# Substitutions in a minibinder against a Clostridium perfringens protein

The target is a putative transcriptional regulator from Clostridium perfringens.

Target sequence: MNYKVFTIDDIKEILKKASDKYKLDATQIPVDVLSFDEVHGFAGFEADYFSVKYKRKVNSIYLKPVRFVFADILFKYKFPAKFVEHIVMHEYCHYFTSNQTKRDCGHNKEFKEYCNILNIPYKAHIDLKEYTDENSKYNKEEVYKYSITCKQCGFSWNRKRIKSVSDFESYNKCPYCGRREFDIKVNY

Starting minibinder: QNNGDTEVFPPIPVSEEKAKEVIREYLRQVEGAEEEDVERETEELYEDPEFEVQPVRVRYLVIEEN

Computed backbone of the complex, before any changes:
């Protein structure tokens, strides 16, 4: 287990690598620090939306990302590196989800699907012991049966299950560009 | 209040120009309106007292589980 005191530059490096890997640039979004004692949060992503009410329906319309925030304690004390990486990636996934859906998805099912695409935990309520326990799922290597690559833009992601490989293109769109042409590699 | 994993901050005032910009996006994204109809329908919705638009800032948090 790898423990360290993170820096803001370490956080930005994680976001840079995510930006390169998933093709959605987060490097120009401000990174700020929040007080853990005041907010009780390890990390956050802020975005602006319009809430639209019409004919008894409420819809959200995404405007822009605002900032990432991270708890001051991450820069003062040692934390498991996987924990910090996961909370940064959780917030990056909120940015990805908002950007791709143009809606405020919160922590709903649609957000969970994007977390699955990016191979990160979707839980917003974290027990730190899950990252210090050698037997937890976060310290186990994940092996995915399928590797999927979009032929148009090269976006790649992994799945454990595909209901029908032959029909995949009929039921799925690239999470990044929306095209329906894929290379699917079977890994085991 | 909301289990602590999401915060919503108060709205800010919107100009007529900004409100109409939002209506255009609503028509495109939610209603699937044709581009040739967007400007006319925007003017209709802007004058509709049942159409309410409110800007919000949302913060999505990862918090400690108790």
């Amino acid at each position: 287990m790898n423990y360290k005191v993170f820096t803001i530059d370490d956080i930005k490096e994680i976001l840079k690598k995510a930006s390169d890997k998933y093709k959605l640039d987060a490097t120009q979004i401000p990174v700020d620090v929040l007080s853990f004692d005041e907010v009780h949060g390890f990390a956050g992503f802020e975005a602006d939306y319009f809430s639209v009410k019409y004919k008894r329906k409420v819809n959200s319309i995404y405007l822009k990302p605002v900032r990432f925030v991270f708890a001051d304690i991450l820069f003062k004390y040692k934390f498991p590196a996987k924990f910090v990486e996961h909370i940064v990636m959780h917030e990056y996934c909120h940015y990805f989800t908002s950007n791709q859906t143009k809606r405020d998805c919160g922590h709903n099912k649609e957000f969970k699907e994007y977390c699955n695409i990016l191979n990160i935990p979707y839980k917003a309520h974290i027990d730190l012991k899950e990252y210090t326990d050698e037997n937890s799922k976060y310290n186990k290597e994940e092996v995915y049966k399928y590797s999927i690559t979009c032929k148009q833009c090269g976006f790649s992601w992994n799945r454990k299950r595909i209901k029908s490989v032959s029909d995949f293109e009929s039921y799925n769109k690239c999470p990044y560009c929306g095209r329906r042409e894929f290379d699917i590699k079977v890994n085991y | 209040q909301n289990n602590g994993d999401t915060e919503v901050f108060p709205p800010i005032p919107v100009s007529e120009e900004k409100a109409k910009e939002v209506i255009r996006e609503y028509l495109r994204q939610v209603e699937g309106a044709e581009e040739e109809d967007v400007e006319r329908e925007t003017e209709e919705l802007y004058e509709d007292p049942e159409f309410e638009v409110q800007p919000v800032r949302v913060r999505y948090l990862v918090i400690e589980e108790n």

All structures and binding outcomes here are computational estimates, and none has been measured.

## E65M

Binder loop residue E65 forms a salt bridge with target K123, lies against H125, I126 and D127, and hydrogen-bonds to I126 through the backbone. Which way does E65M shift predicted affinity?

Result: Neither way, so the starting design remains the running best. Methionine keeps the packing and backbone bond, suggesting that the lost salt bridge is dispensable.

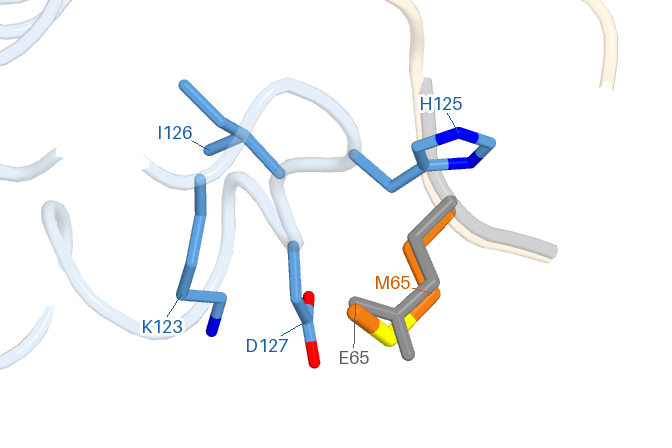
E65M beside target K123, H125, I126 and D127, with the old side chain gray, the new one orange and target residues blue. Only one of the repeated predictions is pictured each time, with dashes for its possible hydrogen bonds; a bond that most other predictions lack is treated as absent in the text.

## L61Y

L61, on the binder's second strand, touches target V39. Is the L61Y variant worth making for tighter binding?

Result: Probably not; predicted binding is unchanged. Tyrosine also meets V39, and its larger ring finds no additional partner.

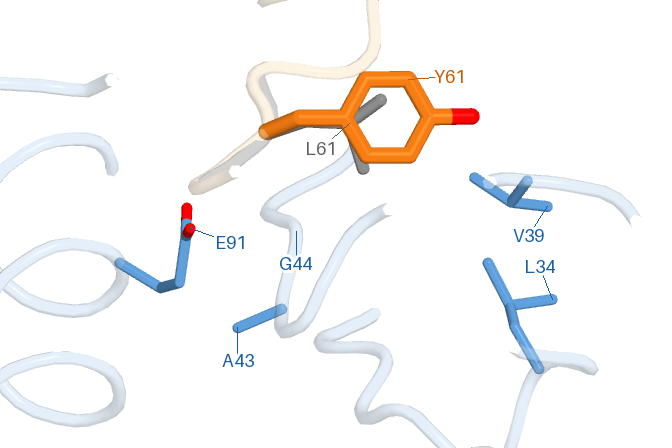
L61Y with target V39, A43 and G44.

## Y60F

Binder strand residue Y60 pairs with target F45, contacts Y49, H94, D104 and G106, and hydrogen-bonds to Y49 and D104. Does Y60F tighten or loosen modelled binding?

Result: Seemingly neither. Phenylalanine preserves the packing and backbone pairing, so the hydroxyl's hydrogen bonds appear to add little.

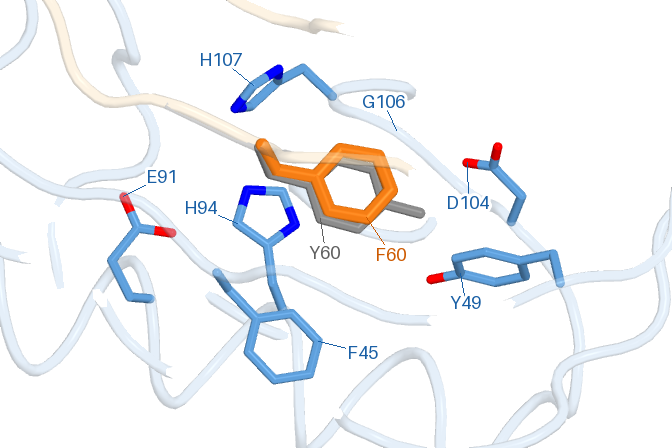
Y60F among target F45, Y49, H94 and D104.

## E50D, L61K and I63K

Binder E50 rests on target Y54, and L61 on V39. Binder loop residue I63 touches target H40, G41 and H125, with backbone bonds to A124 and I126. Where does this variant stand against the running best?

Result: Level in predicted binding. D50 only grazes target Y54, K61 shifts to H40, and K63 leaves H125. The backbone bonds at 63 survive, which may explain the tolerance.

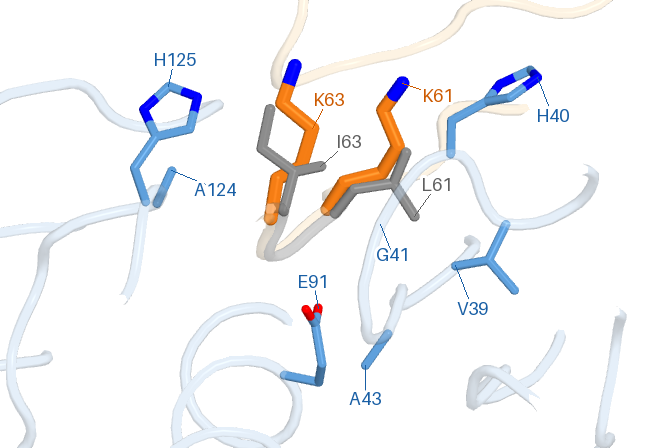
I63K and L61K near target V39, H40, G41 and H125.

## F51D

Binder loop residue F51 lies against target V52 and Y54. Is the F51D variant expected to bind more or less avidly?

Result: About equally. Aspartate retains only the Y54 contact, but binder E31 now reaches target Y54 and binder Y26 bonds to target N59, perhaps compensating.

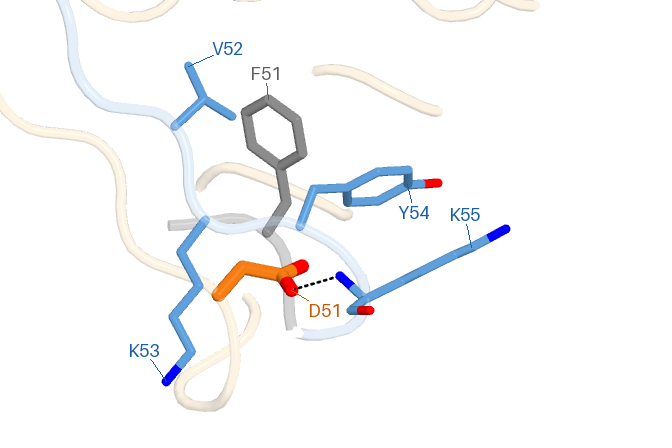
F51D beside target V52 and Y54.

## F51M, R59H and I63S

Binder F51 covers target V52 and Y54, while I63 contacts H40, G41 and H125. Binder strand residue R59 forms a salt bridge with target E46 but sits near the positive R67. In which direction does this trio move predicted affinity?

Result: Upward, making this the running best. M51 keeps both contacts, and H59 hydrogen-bonds to target E46 without the repulsion from R67. S63 retains its backbone bonds and adds a hydrogen bond to target H125. Any of these substitutions could contribute.

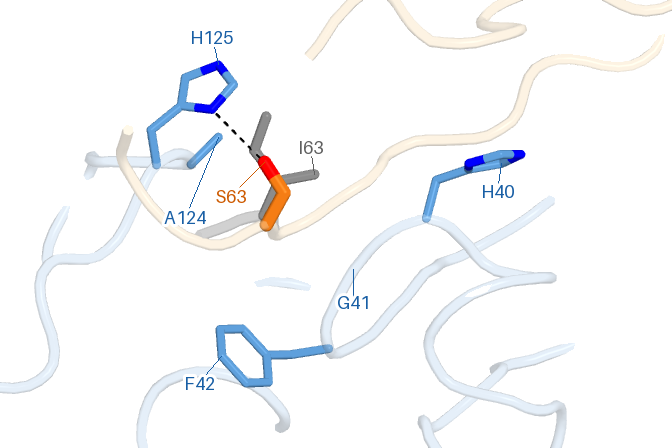
I63S near target H40, A124 and H125.

## S63L

Binder S63 bonds to target H125 and to the backbones of A124 and I126. Would S63L be worth synthesizing for stronger binding?

Result: No, it is predicted to bind worse. Leucine makes only glancing contact, and all those bonds disappear. Losing the backbone pairing probably matters more than the side chain's identity.

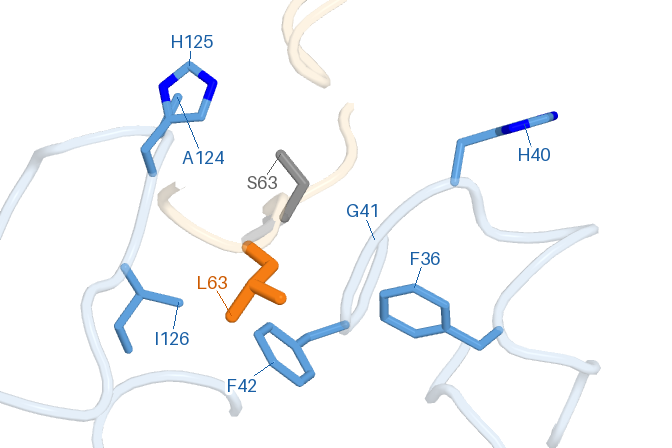
S63L with target F42, A124, H125 and I126.

## F9E and Y26K

Binder loop residue F9 brushes target D48, while Y26, on the first helix, leans on target V52 and N59. Do F9E and Y26K tighten or loosen binding in the model?

Result: They loosen it greatly. E9 has no lasting contact, K26 keeps only target N59, and binder M51 also loses target V52. Stripping nonpolar cover from V52 is a plausible cause, though F9E may share responsibility.

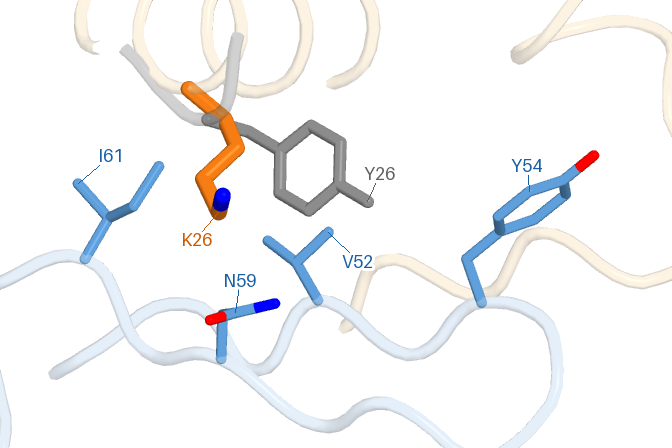
Y26K near target V52, Y54, N59 and I61.

## E52V and E64L

Binder strand residue E52 meets target K53 through both backbone and side chain, and loop residue E64 rests on target F42. How does this variant compare with the running best?

Result: Predicted binding is level. V52 keeps the backbone bond and L64 still touches target F42, so neither charge seems essential.

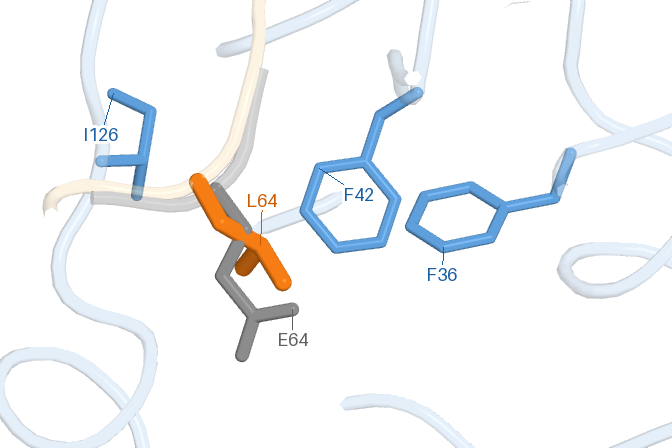
E64L with target F36, F42 and I126.

## V62A and E64L

Binder strand residue V62 pairs with target F42 and A43 and nestles against I87, H90 and I126. Binder E64 touches target F42. Should this variant bind more or less avidly?

Result: Less avidly, by prediction. Alanine loses target I87 and H90 and the backbone bonds to A43 and E91, while L64 adds target D127. Since E64L was tolerated alongside E52V, an underfilled pocket at 62 is the likelier cause.

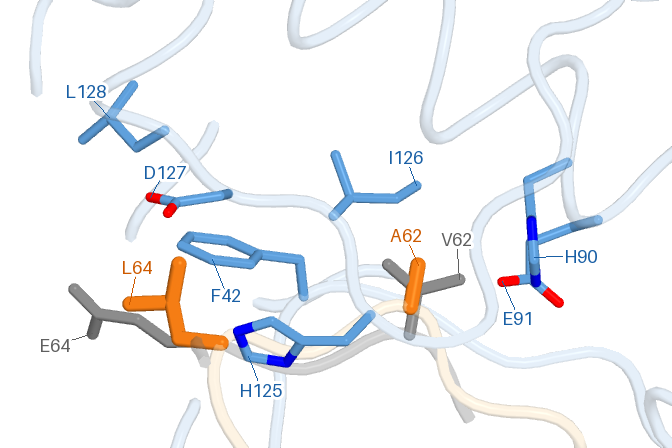
V62A and E64L among target F42, H90, E91, I126 and D127.

## P55R

P55, within the binder's second strand, sits against target F50. Which way does P55R push computed affinity?

Result: Upward, and it becomes the running best. Arginine keeps F50, reaches target L63 and forms a salt bridge with target D48, despite nearby K64. Combining a long nonpolar stem with a charged tip probably suits this mixed surface.

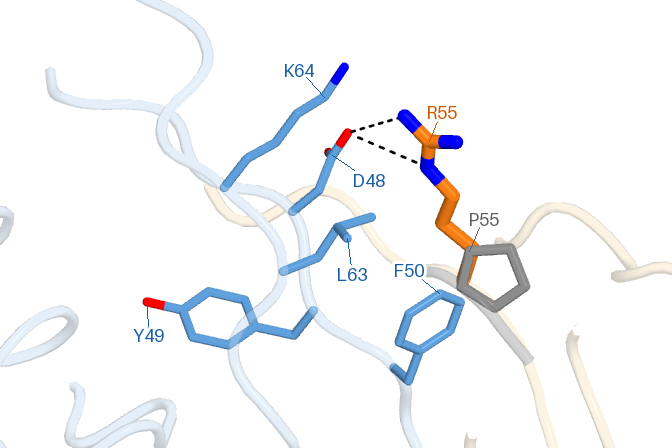
P55R with target D48, F50, L63 and K64.

## S63L with R55 in place

Binder S63 still bonds to target A124, H125 and I126. Is S63L worth making in this background?

Result: Probably not; predicted binding looks unchanged. This time leucine retains both backbone bonds and contacts target V39 and H125, supporting the idea that pairing matters most. The contacts do not reveal why the backgrounds differ.

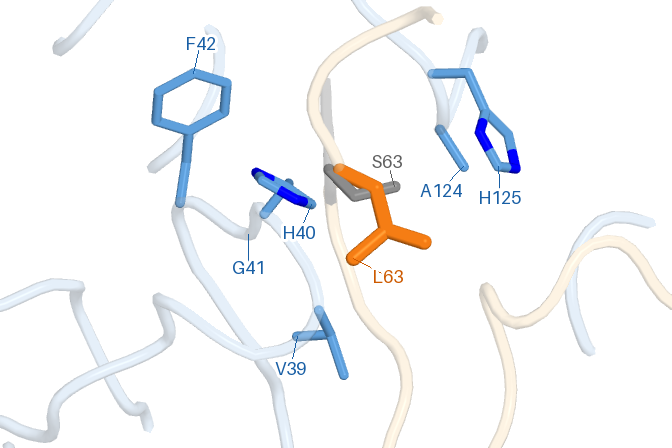
S63L near target V39, A124 and H125.

## H59R and Y60D

Binder H59 hydrogen-bonds to target E46 and touches G44 and V69. Binder Y60 pairs with target F45 and spreads across Y49, H94, D104 and G106. Is modelled binding tightened or loosened by H59R and Y60D?

Result: Tightened, giving a new running best. R59 restores the salt bridge to target E46 and bonds to the backbone of E38. D60 keeps only the F45 pairing and H94 contact, and approaches the negative D104. Arginine's bonds may help, but the contacts explain the gain poorly, and neither substitution is isolated.

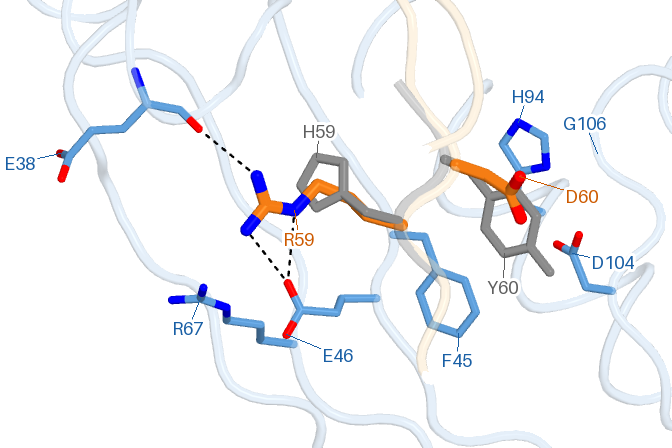
Y60D and H59R with target E38, F45, E46, H94 and D104.

## N2S, D5A and R57K

In the binder's opening loop, N2 skims target H40 and D5 touches A124 and H125. Binder strand residue R57 forms salt bridges with target E46 and D48 and contacts V66. Where does this variant stand relative to the running best?

Result: Even with it in predicted binding. S2 and A5 make little or no contact, and K57 keeps only target E46. Binder R55 may satisfy target D48 well enough alone.

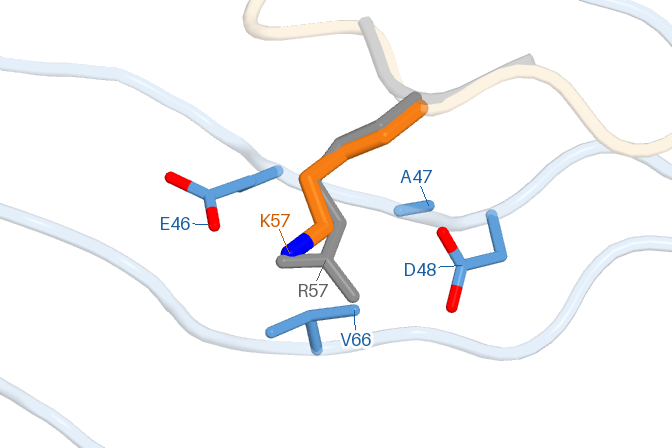
R57K beside target E46, D48 and V66.

## E21N and V53N

Binder helix residue E21 lightly touches target Y62, and strand residue V53 just reaches target S51 and V52. Is this variant predicted to bind more or less avidly?

Result: Far less avidly. N21 makes no persistent contact, N53 grazes target F50, and the helix contacts shift. Such small direct changes hardly explain the drop. Asparagine, which favors strands less than valine does, may unsettle the binder's fold.

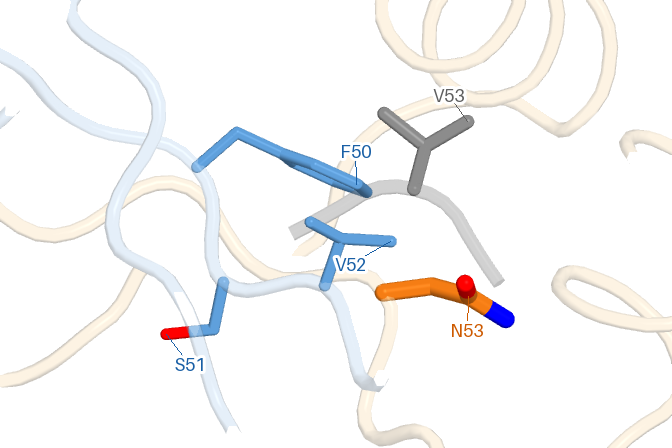
V53N near target F50, S51 and V52.

## What the target favors

The overall best design carries F51M, P55R, Y60D and I63S, with position 59 back to arginine. It is predicted to bind far better than the starting design.

Final minibinder: QNNGDTEVFPPIPVSEEKAKEVIREYLRQVEGAEEEDVERETEELYEDPEMEVQRVRVRDLVSEEN

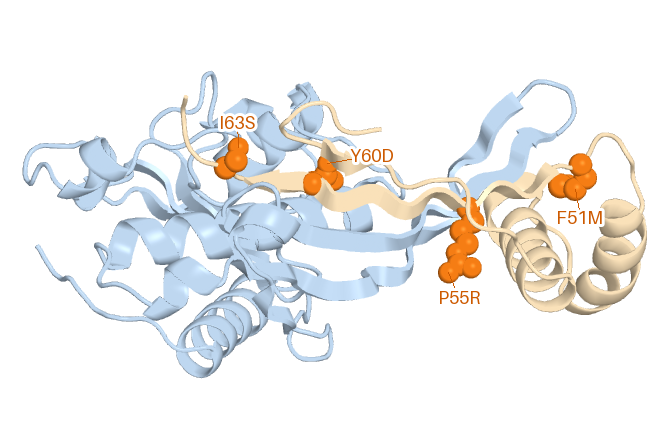
The final complex, with the target pale blue, the binder pale orange and side chains that differ from the start as orange spheres.

The predictions favor a binder whose residues 52 to 62 pair with the target strand running from F42 to K53, followed by backbone bonds from 63 to target A124 and I126. Serine suits binder position 63, while larger residues seem acceptable if that pairing holds.

Long, positive side chains at binder 55, 57 and 59 complement target D48 and E46, with the clearest support for R55. Nonpolar packing appears valuable from binder V62 against target I87 and H90, and from binder Y26 against target V52. Binder positions 51, 60, 61, 64 and 65 tolerate varied chemistry.

The predictions argue against breaking the backbone pairing or shrinking V62. They most strongly disfavor F9E with Y26K and E21N with V53N, although neither pair reveals which substitution does the damage.